Scientist: Which surface of the target, an acetyltransferase family protein from Bacteroides, does this minibinder cover?

The target is MLVEATLDHFESFYVLKCERTNIEWTGFSQAPSKDHFYKWYIKQLRSTKRNIYFFLIDNNLAGYCYLDTIDEYTVEIAYGISELYSGKGKGTELIAAIIDVLGKRGVRSVVAWVSEANIGSSKILLKNGFIKKSQSEYRQLPLIRNAALFYLWQREI

The starting binder is GKRLLFFRVPDFGLTEKEILEKQEEIYRFLLKEHNAKEENLRIVRIERKPFREYYTLVFIFEIEQ

In silico complex, binder last:
């Protein structure tokens, strides 16, 4: 079940952001400061360009998705699934539900940037009808020295 | 043909000297990664853009192969 983010989700979201898998994906060596993350979260809830959705399973926060408005018809997404729900098709379900929400909002194009090394995310996007584009960029994350190659993925709706 | 290569790095307050050092580091990385000759790879521009919880510099190179 998808729900829009509220203040009541902060603790559960912070727990998810502290999971080892999430830390490794962001390139940080440790969990974010709780105080820093709270201030950041409040800013996100007030944003006019970003919406945050949570994927709930049995009232547990299983995943999240940022919906960033690029233009009138285009949204960029970024998402994550809790380790506890990983490998069970829940990422595919999350993105399918997000596509339905975006279609109802009149969005025509959905994009995501995915590291070429992130096979799990690539499979989720493929199953949801995204096409890998030729657009790419190297990214050096804050606490890692190695560059990673990210490709743009796109789905028309 | 000619194409653009994009390289994004965090910017937590890099000085001009540090930016030029980073540009050289990226230049050498791209030469090796693309097996390119120096005459075929050049910087086009550097853009400072917000990204997640911080700012980034996007180094844009042109490569000819």
């Amino acid at each position: 079940m998808l729900v829009e983010a509220t203040l009541d989700h902060f603790e559960s979201f912070y727990v998810l952001k502290c999971e080892r898998t999430n830390i490794e994906w962001t390139g940080f060596s440790q969990a974010p400061s709780k105080d820093h993350f709270y201030k950041w979260y409040i800013k996100q809830l007030r944003s006019t360009k970003r919406n945050i959705y949570f994927f709930l399973i049995d009232n547990n926060l299983a995943g999240y998705c940022y919906l960033d408005t690029i233009d009138e018809y285009t949204v960029e997404i970024a998402y994550g699934i809790s380790e506890l729900y990983s490998g069970k098709g829940k990422g595919t379900e999350l993105i399918a539900a997000i596509i339905d929400v975006l279609g109802k909002r009149g969005v025509r194009s959905v994009v995501a940037w995915v590291s070429e090394a992130n096979i799990g995310s690539s499979k989720i996007l493929l199953k949801n009808g995204f096409i890998k584009k030729s657009q790419s960029e190297y990214r050096q994350l804050p606490l890692i020295r190695n560059a990673a190659l990210f490709y743009l993925w796109q789905r028309e709706i | 043909g000619k194409r653009l290569l994009f390289f994004r790095v965090p910017d937590f307050g890099l000085t001009e000297k540090e930016i030029l050092e980073k540009q050289e580091e990226i230049y050498r990385f791209l030469l090796k990664e693309h097996n390119a000759k120096e005459e075929n790879l050049r910087i086009v521009r550097i853009e400072r853009k917000p990204f997640r919880e911080y700012y980034t510099l996007v180094f844009i190179f042109e490569i000819e192969q």

Colleague: It covers an exposed strand and the loop after it, around target Glu137 to Ala147, and reaches across to target Trp40. Every structure and outcome here is computed, with nothing measured. Each candidate is compared with the parent sequence, the best design so far.

Scientist: Does Leu30→Phe leave binding unchanged?

Colleague: No, predicted binding goes down. Both side chains rest against target Tyr138 from the binder's helix. The ring adds no new partner and may fit that space less well.

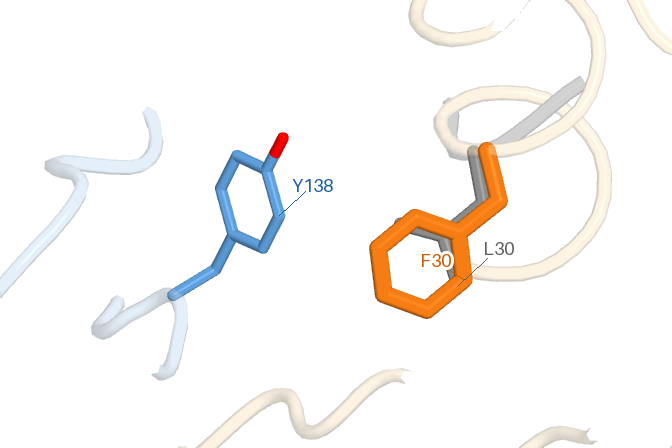
Leu30→Phe beside target Tyr138, with the old side chain gray, the new one orange and target residues blue. The close-ups each come from a single predicted structure, whose polar contacts are dashed; only those that persist from model to model count as bonds in the text.

Scientist: Is the Arg8→Lys variant a weaker or stronger partner?

Colleague: Weaker, the prediction suggests. Lysine keeps this strand position's salt bridge to target Glu137 and its backbone hydrogen bonds to target Tyr138 and Gln140. Binder Tyr54 gains a hydrogen bond to target Thr26, while binder Lys22 loses one to target Gln140. That exchange doesn't clearly explain the drop.

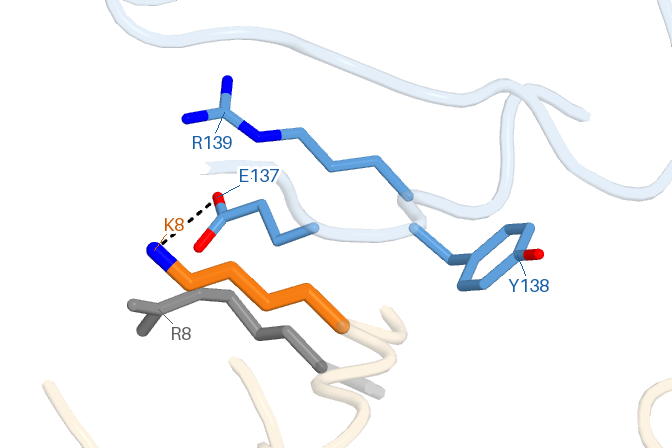
Arg8→Lys with target Glu137, Tyr138 and Arg139.

Scientist: Does Leu30→Arg make a better or a worse binder?

Colleague: A much worse one, as modelled. Leucine lay against target Tyr138, but with arginine the binder cannot be placed reliably. A long, charged side chain probably disrupts this hydrophobic contact.

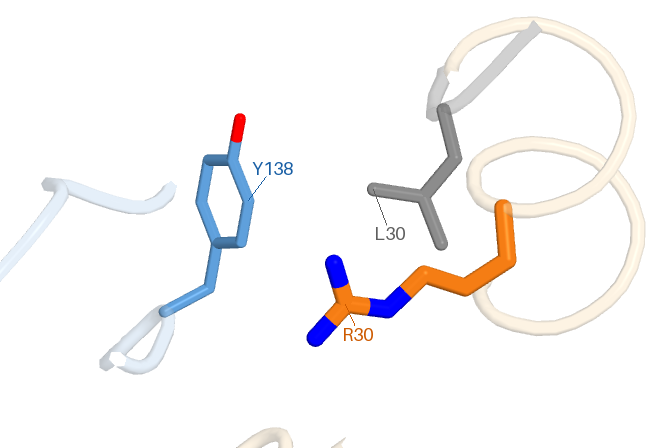
Leu30→Arg beside target Tyr138.

Scientist: Does Val9→Leu leave binding as it is?

Colleague: Yes, predicted binding is about the same. Either side chain only grazes target Gln140 from the first strand, and binder Lys22 loses its bond to that residue at no evident cost. Valine stays.

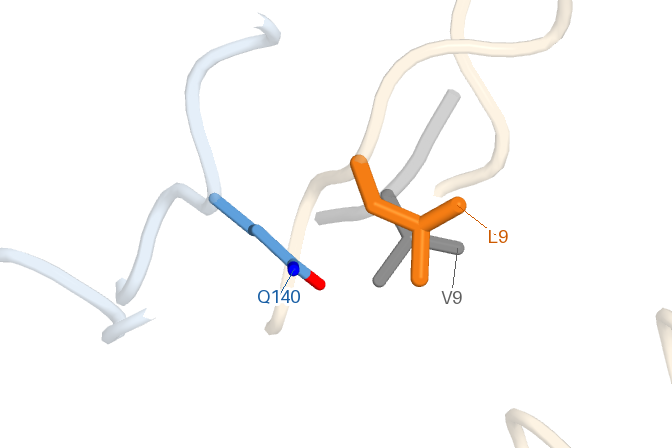
Val9→Leu near target Gln140.

Scientist: Is Phe7→Tyr a weaker or stronger partner?

Colleague: Apparently neither, in the models. Both rings reach from the first strand to target Tyr138 and Ala147, so the hydroxyl seems tolerated without adding much. Phenylalanine stays.

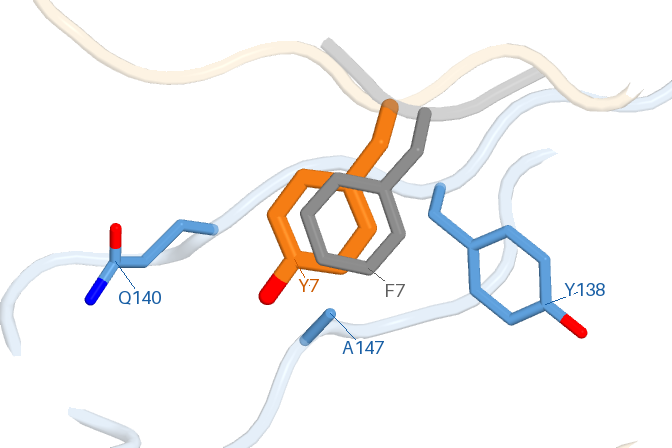
Phe7→Tyr with target Tyr138, Gln140 and Ala147.

Scientist: Is the binder better or worse with Arg8→Tyr?

Colleague: Far worse, by prediction, with no dependable placement on the target. Tyrosine cannot replace arginine's salt bridge to target Glu137, which may be the reason.

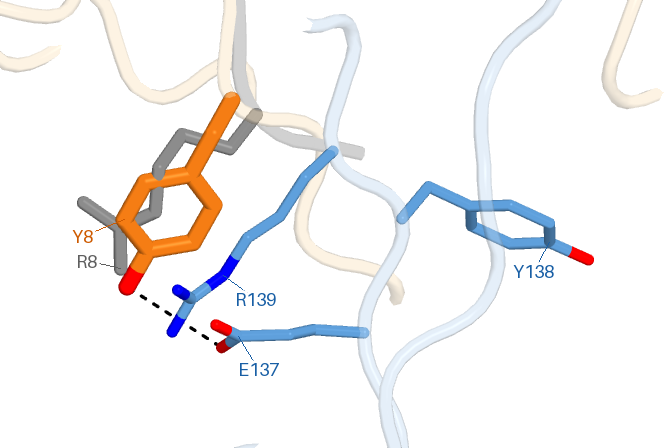
Arg8→Tyr with target Glu137, Tyr138 and Arg139.

Scientist: Does Phe51→Leu leave binding unchanged?

Colleague: No, predicted binding rises sharply, and this becomes the parent sequence. Like phenylalanine, leucine leans on target Arg139 from the second strand. Next door, binder Arg52 now touches target Thr26 and forms a backbone hydrogen bond with target Arg50, though it also nears the positive target Lys17. The smaller side chain may let that loop settle closer.

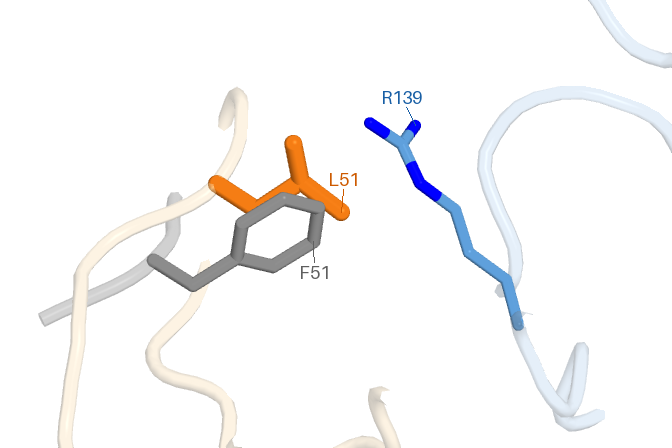
Phe51→Leu beside target Arg139.

Scientist: Does Leu57→Phe give a weaker or stronger partner?

Colleague: Stronger, the models indicate, so it joins the parent sequence. Neither side chain at this third-strand position holds a steady contact with the target. Yet binder Pro10 and Phe12 now meet target Gly27, and binder Tyr54 moves its hydrogen bond from the backbone of target Thr26 to that of Gly27. I infer an indirect effect through the binder's own packing.

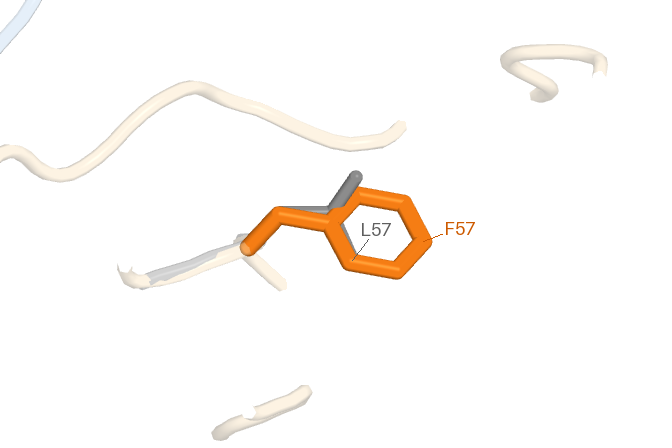
Leu57→Phe, with no target residue close enough to be drawn.

Scientist: Would Pro10→Val make it a better or a worse binder?

Colleague: Worse, as computed. Proline, in the first strand, touches target Gly27 and Gln140, whereas valine meets target Pro142 instead. Binder Phe12 and Tyr54 also lose their contact and hydrogen bond, respectively, with Gly27. Proline's rigidity may hold this region against the target's loop.

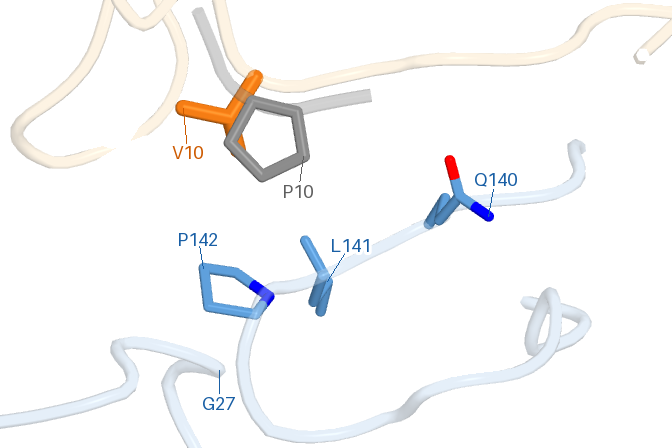
Pro10→Val with target Gly27, Gln140 and Pro142.

Scientist: Is binding unchanged by Glu53→Tyr?

Colleague: No, predicted binding falls steeply. From its loop, glutamate forms a salt bridge with target Lys17, hydrogen-bonds to target Tyr66 and lies against target Phe28 and Trp40. Tyrosine keeps only Trp40, and binder Pro10 and Phe12 come away from target Gly27. The site seems to call for a carboxylate.

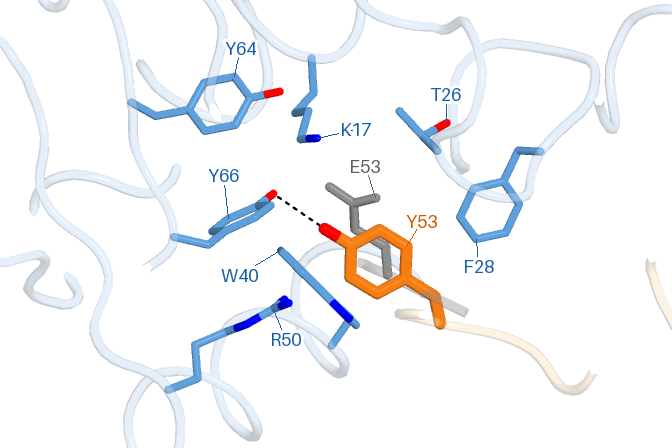
Glu53→Tyr with target Lys17, Phe28, Trp40 and Tyr66.

Scientist: Is the Phe7→Val variant weaker or stronger?

Colleague: Much weaker, it appears from the models. Phenylalanine here spans target Tyr138, Gln140 and Ala147, while valine reaches only Tyr138. Contacts with target Gly27 and Phe28 are lost elsewhere too. Since tyrosine was tolerated, a large ring is probably what matters.

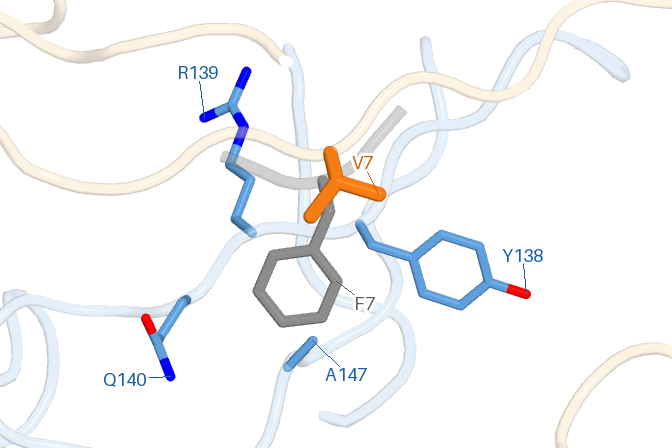
Phe7→Val with target Tyr138, Gln140 and Ala147.

Scientist: How would you judge Tyr54→Ser, better or worse?

Colleague: It is predicted to be far worse. Tyrosine, on the third strand, covers target Gly27 and Phe28 and hydrogen-bonds to the Gly27 backbone. Serine retains only Phe28, and binder Phe12 trades both residues for target Pro142. Serine has a hydroxyl, but presumably lacks the reach and the broad face.

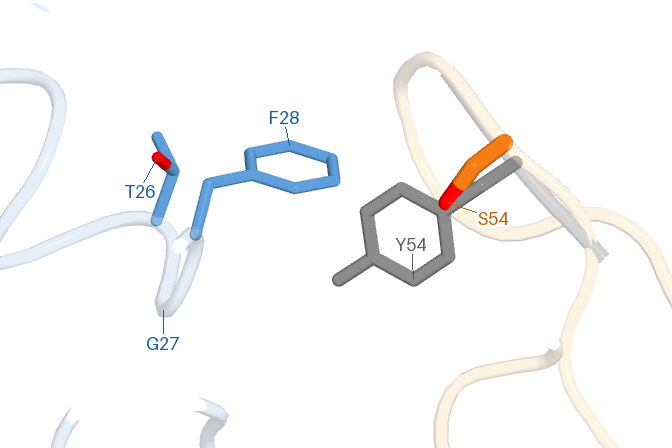
Tyr54→Ser with target Thr26, Gly27 and Phe28.

Scientist: Does Glu53→Arg leave binding where it was?

Colleague: No, computed binding drops a long way, and the binder shifts position. Arginine keeps only target Trp40, losing glutamate's links to target Lys17, Phe28 and Tyr66. A new salt bridge between binder Arg52 and target Glu76 doesn't compensate. As with tyrosine, the missing negative charge is a likely cause.

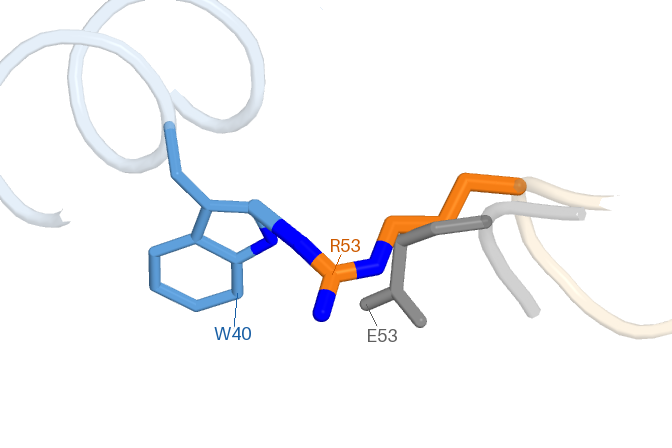
Glu53→Arg near target Trp40, with the old binder laid onto the new pose.

Scientist: Is Arg52→Gln a weaker or stronger partner?

Colleague: Apparently neither, by prediction, so arginine stays. Glutamine keeps this loop residue's backbone hydrogen bond with target Arg50 and its contact with target Ala78. It gives up target Thr26 and a hydrogen bond to target Tyr64, but touches target Tyr66 and removes the like charge near target Lys17. These changes may cancel.

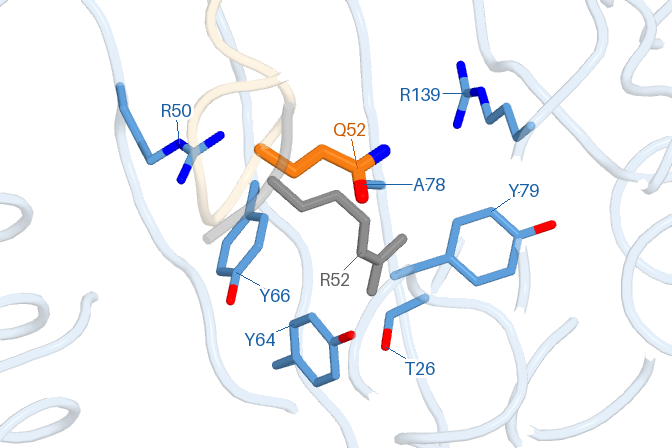
Arg52→Gln with target Thr26, Arg50, Tyr64, Tyr66 and Ala78.

Scientist: Does Arg8→Pro turn this into a better or a worse binder?

Colleague: A far worse one in the predictions, which find no trustworthy binding position. Proline lacks both the charge for target Glu137 and a backbone NH, so it probably breaks the pairing with target Tyr138 and Gln140 as well as the salt bridge.

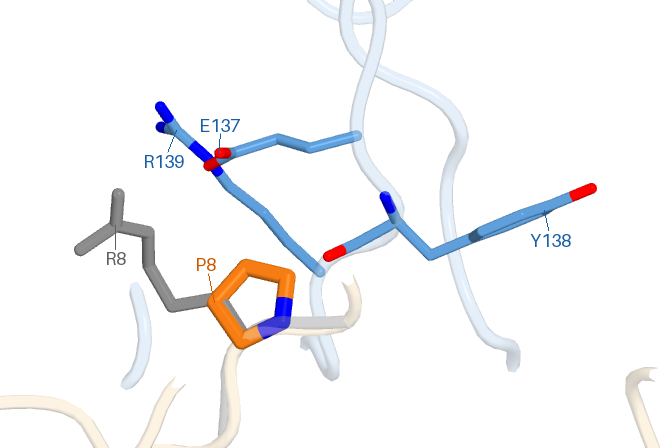
Arg8→Pro, laid onto the earlier design's pose, with target Glu137, Tyr138 and Arg139.

Scientist: On the present parent sequence, does Arg8→Lys leave binding unchanged?

Colleague: No, predicted binding goes up, and the edit is carried forward. Lysine preserves the salt bridge and backbone bonds and adds packing against target Glu137, while binder Tyr54 switches its hydrogen bond from target Gly27 to Thr26. Lysine made the same contacts when it fared worse, so they don't explain the reversal. Its value seems to depend on the background, which now includes Phe51→Leu+Leu57→Phe.

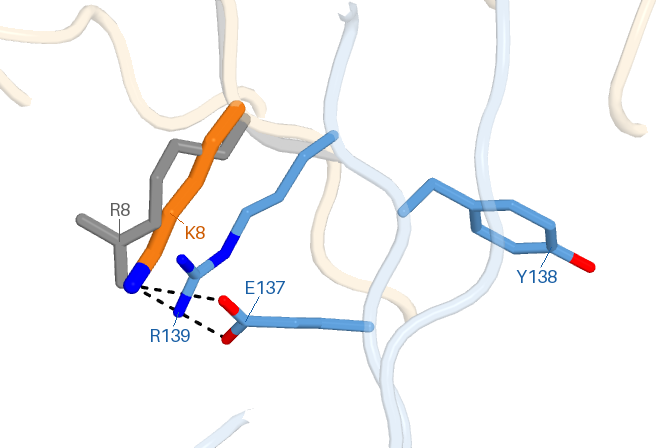
Arg8→Lys in the updated parent sequence, with target Glu137, Tyr138 and Arg139.

Scientist: Is the Leu51→Tyr variant a weaker or stronger partner?

Colleague: Much weaker, as modelled. Leucine sits against target Arg139, which tyrosine only brushes. Binder Arg52 loses its hydrogen bond to target Tyr64 and binder Phe12 leaves target Gly27, despite some new contacts at target Gln140. Phenylalanine also did worse than leucine, so a ring may be too bulky here.

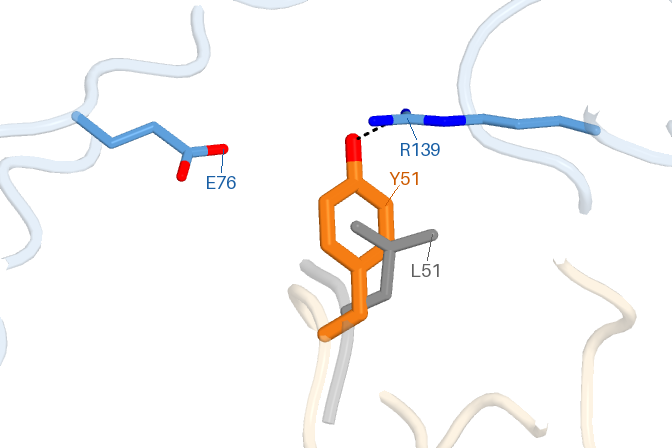
Leu51→Tyr with target Glu76 and Arg139.

Scientist: Which design comes out best overall?

Colleague: The one carrying Arg8→Lys+Phe51→Leu+Leu57→Phe. It is predicted to bind far better than the start, with a confidently modelled interface.

Its sequence is GKRLLFFKVPDFGLTEKEILEKQEEIYRFLLKEHNAKEENLRIVRIERKPLREYYTFVFIFEIEQ

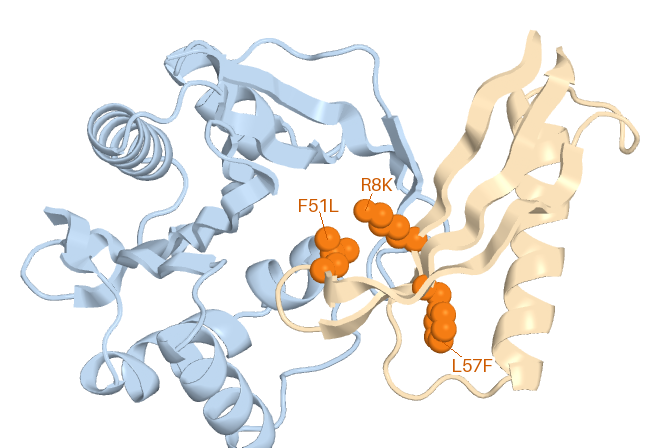
The whole final complex, with the target pale blue, the binder pale orange and the side chains changed from the start as orange spheres.

Scientist: What does this target want from a binder?

Colleague: The predictions favor a strand that pairs with the backbone of target Tyr138 and Gln140. Binder position 8 should offer a positive charge to target Glu137, with lysine or arginine preferred according to background. Target Tyr138 suits an aromatic ring at binder position 7 and leucine at 30, and target Arg139 suits leucine at 51.

Across the site, they favor binder Glu53 facing target Lys17 and Tyr66, with binder Pro10 and Tyr54 against the target loop around Gly27. Binder Phe57 appears to help indirectly, while positions 9 and 52 allow some variation.

In the binder, they argue against proline or tyrosine at 8, arginine or phenylalanine at 30, rings at 51, valine at 10, small side chains at 7 or 54, and losing the negative charge at 53.